A nanobody against an actinomycete acyl carrier protein

The starting design was a 113-residue nanobody, modelled against a helix and the following loop of its target, an acyl carrier protein from Actinomycetes. The structures and binding effects described here, however plausible, were computed and not measured.

Target: MPEGMSAAQFADYLTRSVGRAGTALDQDLPLGEQLDVDSSRLMELSIALELELGMDLPDDVDLRALSPAALYHDYRAGD

Starting binder: DVQLQASGGGSVQAGGSLRLSCVASQNLDNFLAHGWYRQVPGSQRERVALIYKEKTRYAGSVEGRFTISRDNAKNSIYLQMNNLKPEDSAVYYCRARGFLSYWGQGTQVTVSS

The two are predicted to dock like this:
């Protein structure tokens, strides 16, 4: 995660990465409950999170079950 | 049936170079992304390099020394490792990410001072 990226900027990144720019995300609601995107887009999102933001996601991560806040705070591996 | 065959490991003096290769049994376009990982016994596997389309990312400890690339015509992913250090010694694994994640069998890299 780039140093200085805010939770709001992170949420904006999430929505833009899946083609839902401008969607207001609830920070505590799982992505699967507030974004209507298919599994291929979520797979691409997981790759983008690791590649562009340096996050350290488990191989079996289920992004549908994670909130923006959980992603922002819990998977901030340093690169 | 997807198979990844990693090769190119070996022993080298510090400051030397090695090139790892990973040959897929299928067209690379069947996958979204590729990576190289390494593991020292008793430690967690470390992400070394990722490639997705034209974008790459490296672990901080190898940035500027290692380069990941792919050659679709040869169904191959490469890791060029320059200016090798003893701390780069590990088993290196390639990974292909698509609908499922596939792993190579690993290739040993040993760097002596």

Residues are numbered sequentially along each chain, not by an antibody scheme. Binder L32, A33, L50 and Y52 covered a hydrophobic patch formed by target M43, I47 and L51. Around it, binder R47, K55, R95 and R97 formed salt bridges with target D79, E52, D59 and E50, respectively. Binder R57 hydrogen-bonded to the backbone of target L51 and E52, near the helix end.

In round 1, K55R and R57E in the binder were expected to lower affinity sharply. Both sites lay in CDR2, where K55 had touched target L51 and paired with E52, and R57 had held the helix end. The variant could not be placed reliably. Glutamate cannot donate arginine's hydrogen bonds and may have been repelled by the acidic surface, though its effect was not isolated.

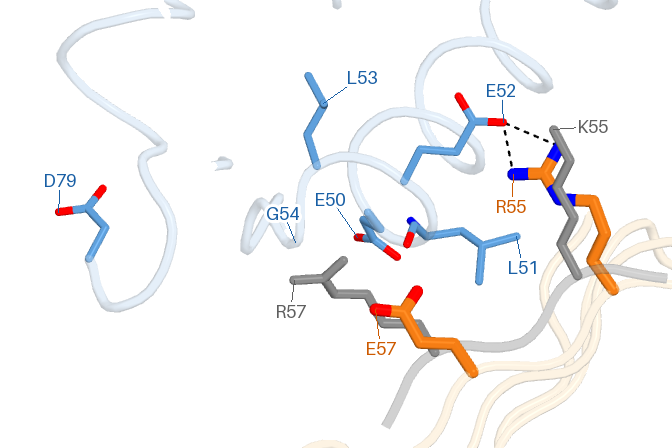
K55R and R57E near target L51, E52 and D79, with old side chains gray, new ones orange and target residues blue. Each close-up shows one of several predicted models, with close polar atoms joined by dashes; the text follows the consensus of the predictions, so the two can differ.

In round 2, the R97K variant was predicted to engage the target more strongly than the starting design did. In CDR3, arginine had contacted target S46, I47 and E50, whereas lysine kept only I47. Elsewhere, binder R47 settled against target G54, and binder S101 against target D59, so the smaller side chain may have allowed a better overall fit. R97K was carried forward.

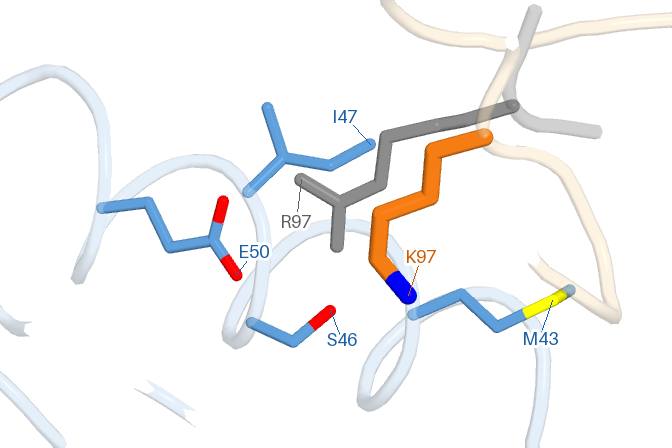
R97K beside target S46, I47 and E50.

In round 3, Y52K with S101Y seemed to diminish predicted affinity. Binder position 52 traded contact with target I47 for L51, while position 101 stayed against target D59. Binder R47 also lost its hold on target G54. Taking an aromatic ring off the hydrophobic patch was a plausible cost, but either substitution could have contributed.

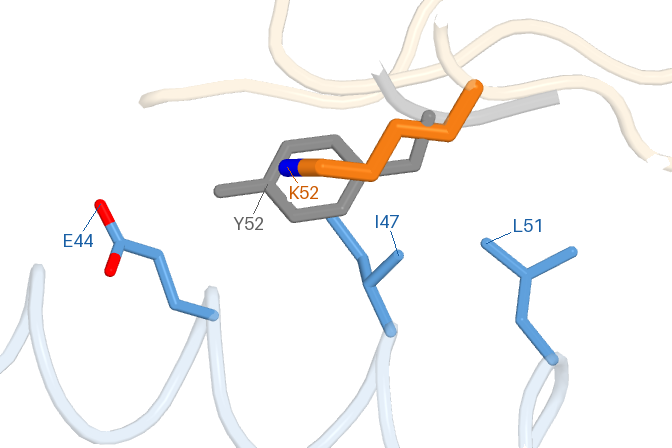
Y52K beside target E44, I47 and L51.

Round 4 evaluated Y52L alone, and the prediction was strongly unfavorable. Tyrosine had rested on target I47, and with leucine no dependable binding arrangement emerged. Hydrophobicity alone was apparently insufficient here, and the ring's shape or reach may have mattered.

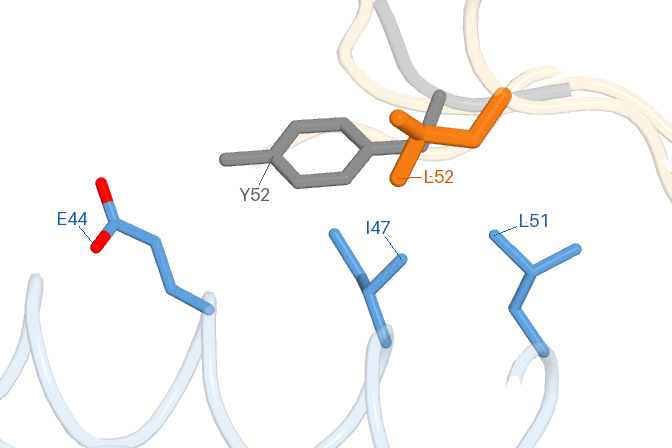
Y52L beside target E44, I47 and L51.

For the N30G and A33L variant of round 5, modelled binding improved greatly. In CDR1, alanine had reached only target I47, while leucine spanned I47, E50 and L51. Binder Y52 and K97 also gained packing, although binder L32 left target I47. Position 30 made no lasting contact in either form. Fuller coverage of the patch was the likeliest explanation, but an effect of glycine on the loop could not be excluded. Both substitutions were kept.

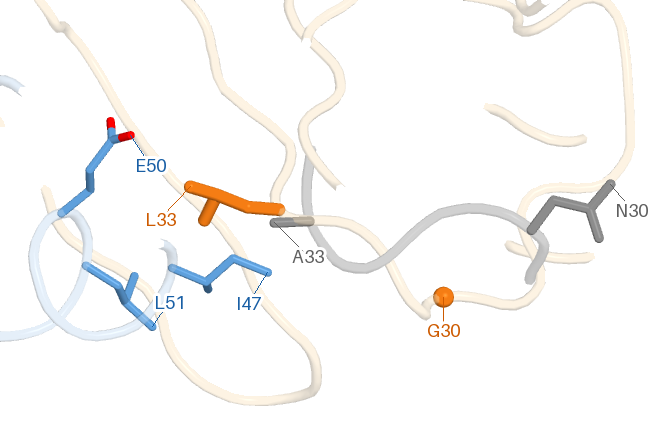
N30G and A33L with target I47, E50 and L51.

In round 6, K97I was computed to be highly unfavorable for binding. In the best design so far, this lysine lay along target S46, I47 and E50 and formed a salt bridge with E50. The isoleucine variant had no trustworthy placement, perhaps because a branched, neutral side chain offered neither the reach nor the charge.

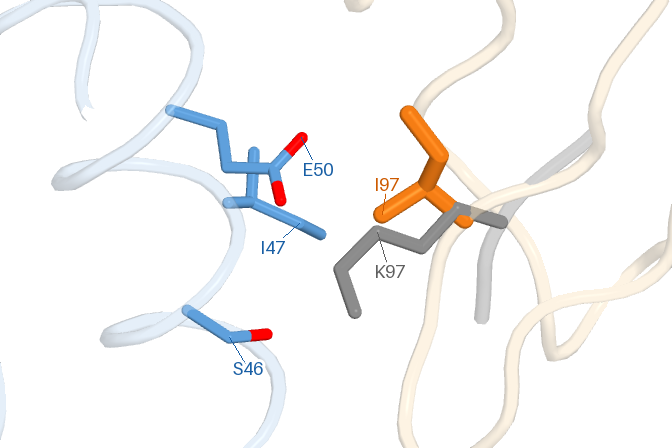
K97I beside target S46, I47 and E50.

In round 7, L50S and G98D in the binder were expected to lower affinity greatly. Binder L50 had pressed against target E50 and L51, while G98 only grazed target M43. How the variant sat was uncertain, but small, polar serine would be a poor replacement for leucine's packing.

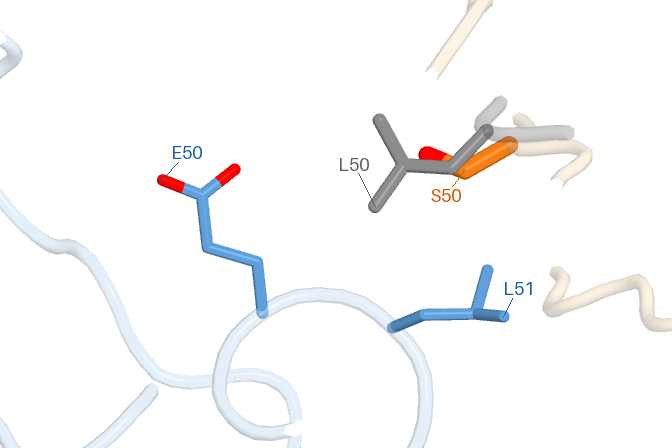
L50S beside target E50 and L51.

In round 8, the R57F and F99H variant was predicted to engage the target far less strongly than the best design so far. F57 made no stable contact, giving up arginine's hydrogen bonds to the helix end. In CDR3, H99 retained target S39 and M43 but lost S40. Binder R47 also parted from target G54 and D56. The loss at position 57 looked the more serious, though the two were not separated.

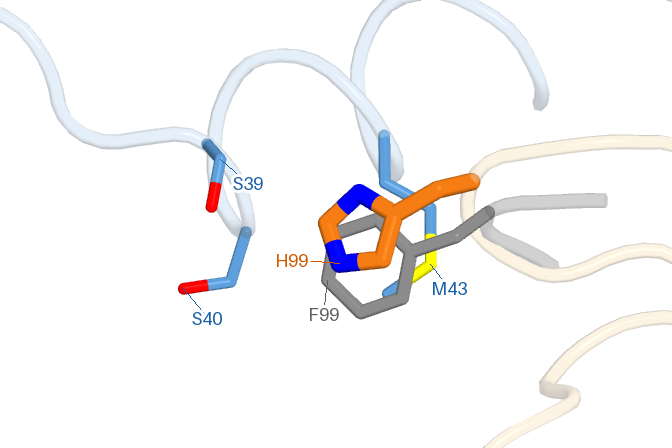
F99H beside target S39, S40 and M43.

In round 9, L33R with A59W seemed to diminish predicted affinity severely. R33 gained hydrogen bonding to target S46 and a salt bridge with E50, but lost leucine's contact with L51. W59 merely brushed target E50 and G54, where alanine had made no regular contact. Binder R47 lost its salt bridge with target D56. The new polar contacts apparently could not offset the lost packing or the tryptophan's bulk.

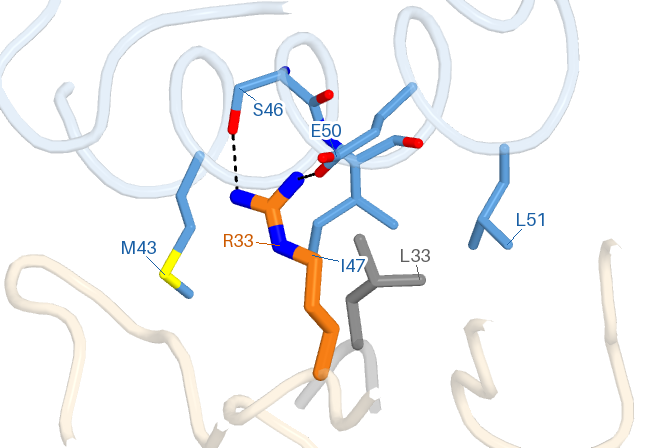
L33R beside target S46, I47, E50 and L51.

Round 10 evaluated K55R with S101A, and the predicted effect was about neutral. R55 reproduced lysine's contacts with target L51 and E52. A101 stayed against target D59 without serine's hydrogen bond, and binder K97 moved from target S46 and E50 toward D59. Neither substitution was kept, but the tolerance of K55R pointed to R57E as the likely cause in round 1.

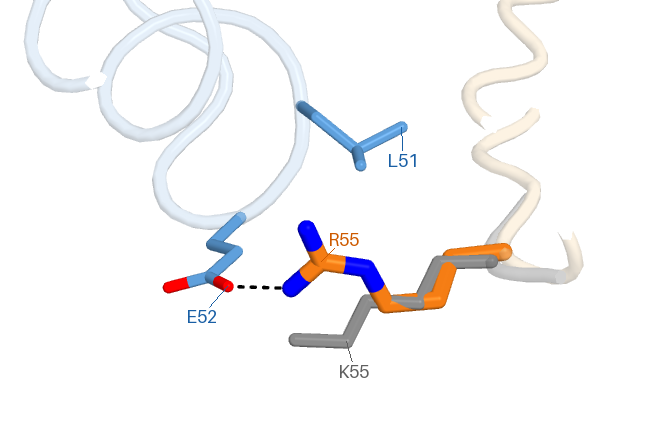
K55R beside target L51 and E52.

For the S101V variant of round 11, modelled binding improved. Valine gave up the hydrogen bond to target D59 but still lay against that residue, and binder R57 gained a salt bridge with target D79. Valine may have fitted the site more snugly, although the local contacts did not clearly explain the gain. S101V was carried forward.

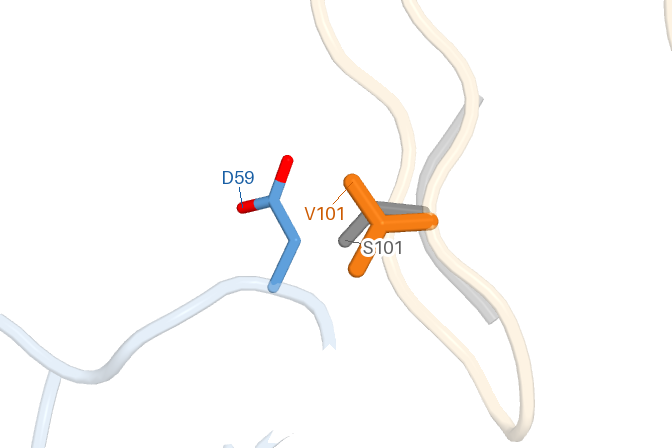
S101V beside target D59.

In round 12, T56G with R95Q was computed to be very unfavorable for binding. Binder position 56 skimmed target L51 before and after. In CDR3, R95 had bridged target E50 and D59, whereas glutamine scarcely reached D59. Removing the charge between these acids was the probable cost, though glycine could also have loosened CDR2.

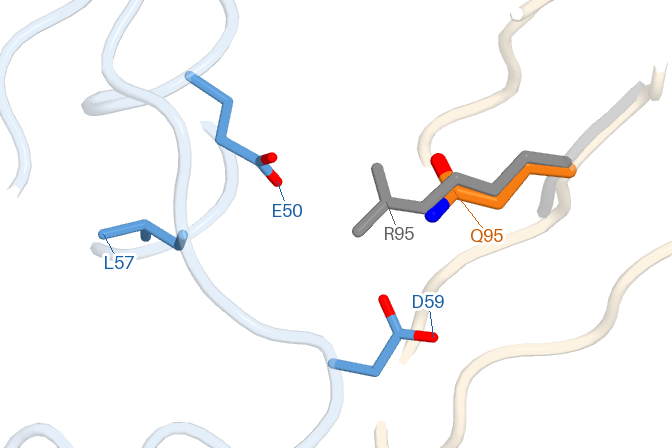
R95Q beside target E50, L57 and D59.

In round 13, L33D in the binder was expected to lower affinity steeply. Aspartate still touched target I47 but lost the packing on E50 and L51, and brought a negative charge close to E50. Binder R95 also lost its pairing with target D59. Repulsion and poorer hydrophobic coverage probably acted together.

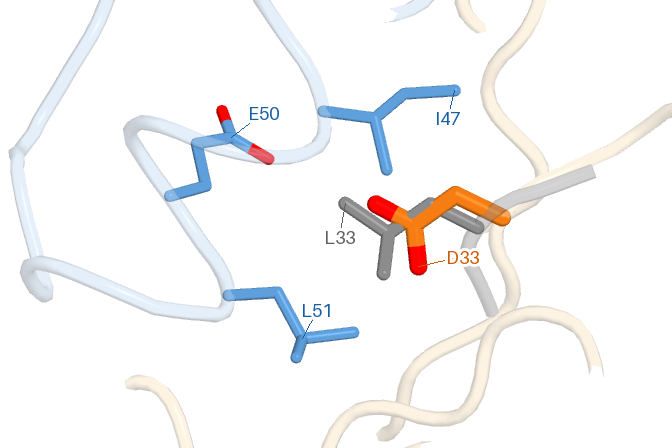
L33D beside target I47, E50 and L51.

In round 14, the G98D variant was predicted to engage the target about as strongly as the best design so far, and it was not kept. Like glycine, aspartate only grazed target M43, suggesting that an acid was tolerable at this edge. That made L50S the likely source of the loss in round 7.

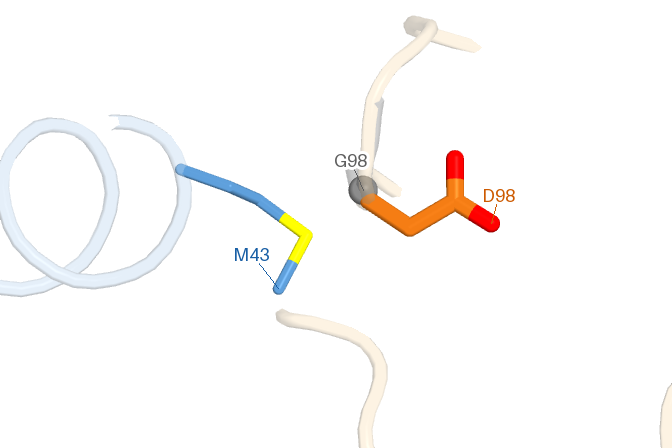
G98D beside target M43.

In round 15, R57E with V101A seemed to diminish predicted affinity greatly. E57 lost arginine's grip on the helix end and target D79, and the binder shifted, drawing its L33 off target E50 and L51. A101 stayed against target D59 and added a hydrogen bond between their backbones. Since alanine had been tolerated there in round 10, the charge reversal was the likelier main cause.

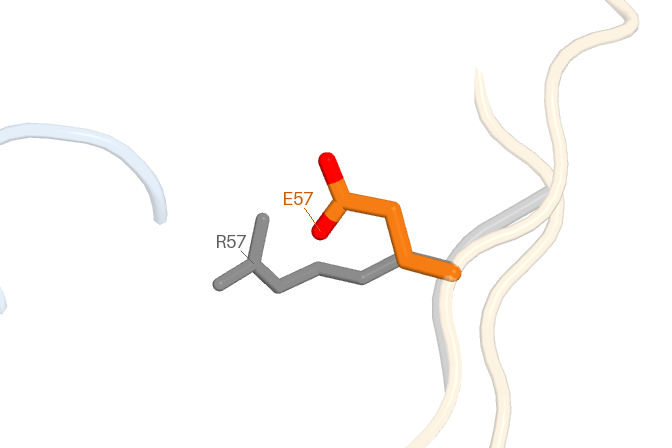
R57E, with the earlier binder laid onto the new pose and no target residue near enough to draw.

Round 16 evaluated R95M, and the prediction was strongly unfavorable. Arginine's salt bridges with target E50 and D59 disappeared, methionine found no lasting contact, and binder L33 lost packing too. This single substitution supported the inference that position 95 needed a positive charge, not merely a long side chain.

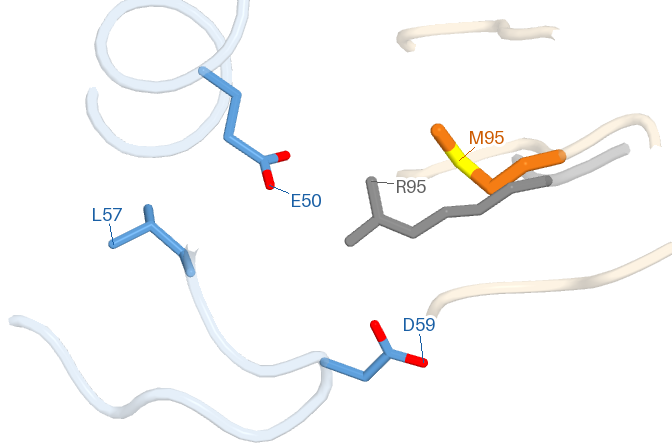
R95M beside target E50, L57 and D59.

For the F99I variant of round 17, modelled binding persisted essentially unchanged. Phenylalanine had covered target S39, S40 and M43, while isoleucine touched only M43, so the serine contacts probably added little. The substitution was not kept.

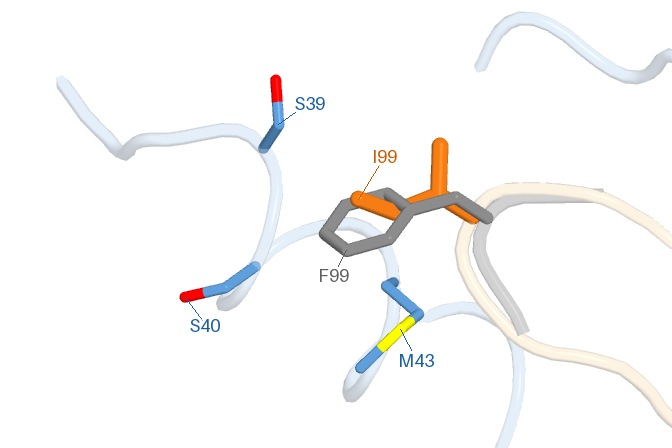
F99I beside target S39, S40 and M43.

The best design overall came from round 11 and carried N30G, A33L, R97K and S101V. It was predicted to bind far better than the starting design, with a confidently modelled interface.

Final binder: DVQLQASGGGSVQAGGSLRLSCVASQNLDGFLLHGWYRQVPGSQRERVALIYKEKTRYAGSVEGRFTISRDNAKNSIYLQMNNLKPEDSAVYYCRAKGFLVYWGQGTQVTVSS

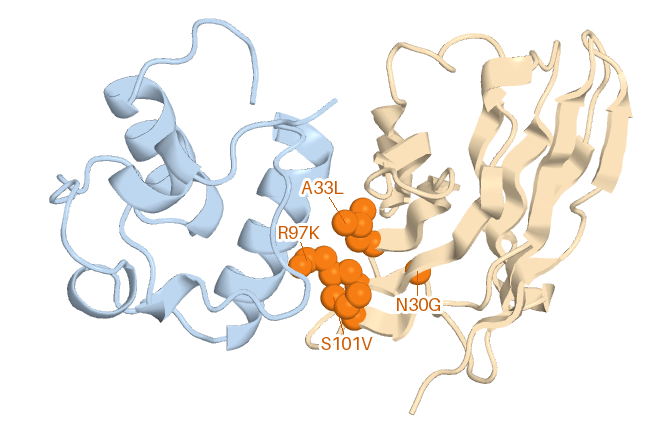
The final complex, with the target pale blue, the binder pale orange and side chains that differ from the start as orange spheres.

The predictions favored a binder with a hydrophobic center ringed by positive charge. In the center, they favored leucine at binder positions 33 and 50 and tyrosine at 52, together covering target I47 and L51. Around it, they favored arginine at 57 for the helix end, arginine at 95 between target E50 and D59, and lysine over arginine or isoleucine at 97. Valine was preferred to serine at 101. In the binder's framework, R47 held target D56 and D79 and W103 hydrogen-bonded to target D59, but neither was varied. There was latitude for arginine at binder position 55, aspartate at 98 and isoleucine at 99. The predictions argued against placing a charge at 33, giving up the packing at 50 or 52, and removing the positive charge from 57, 95 or 97.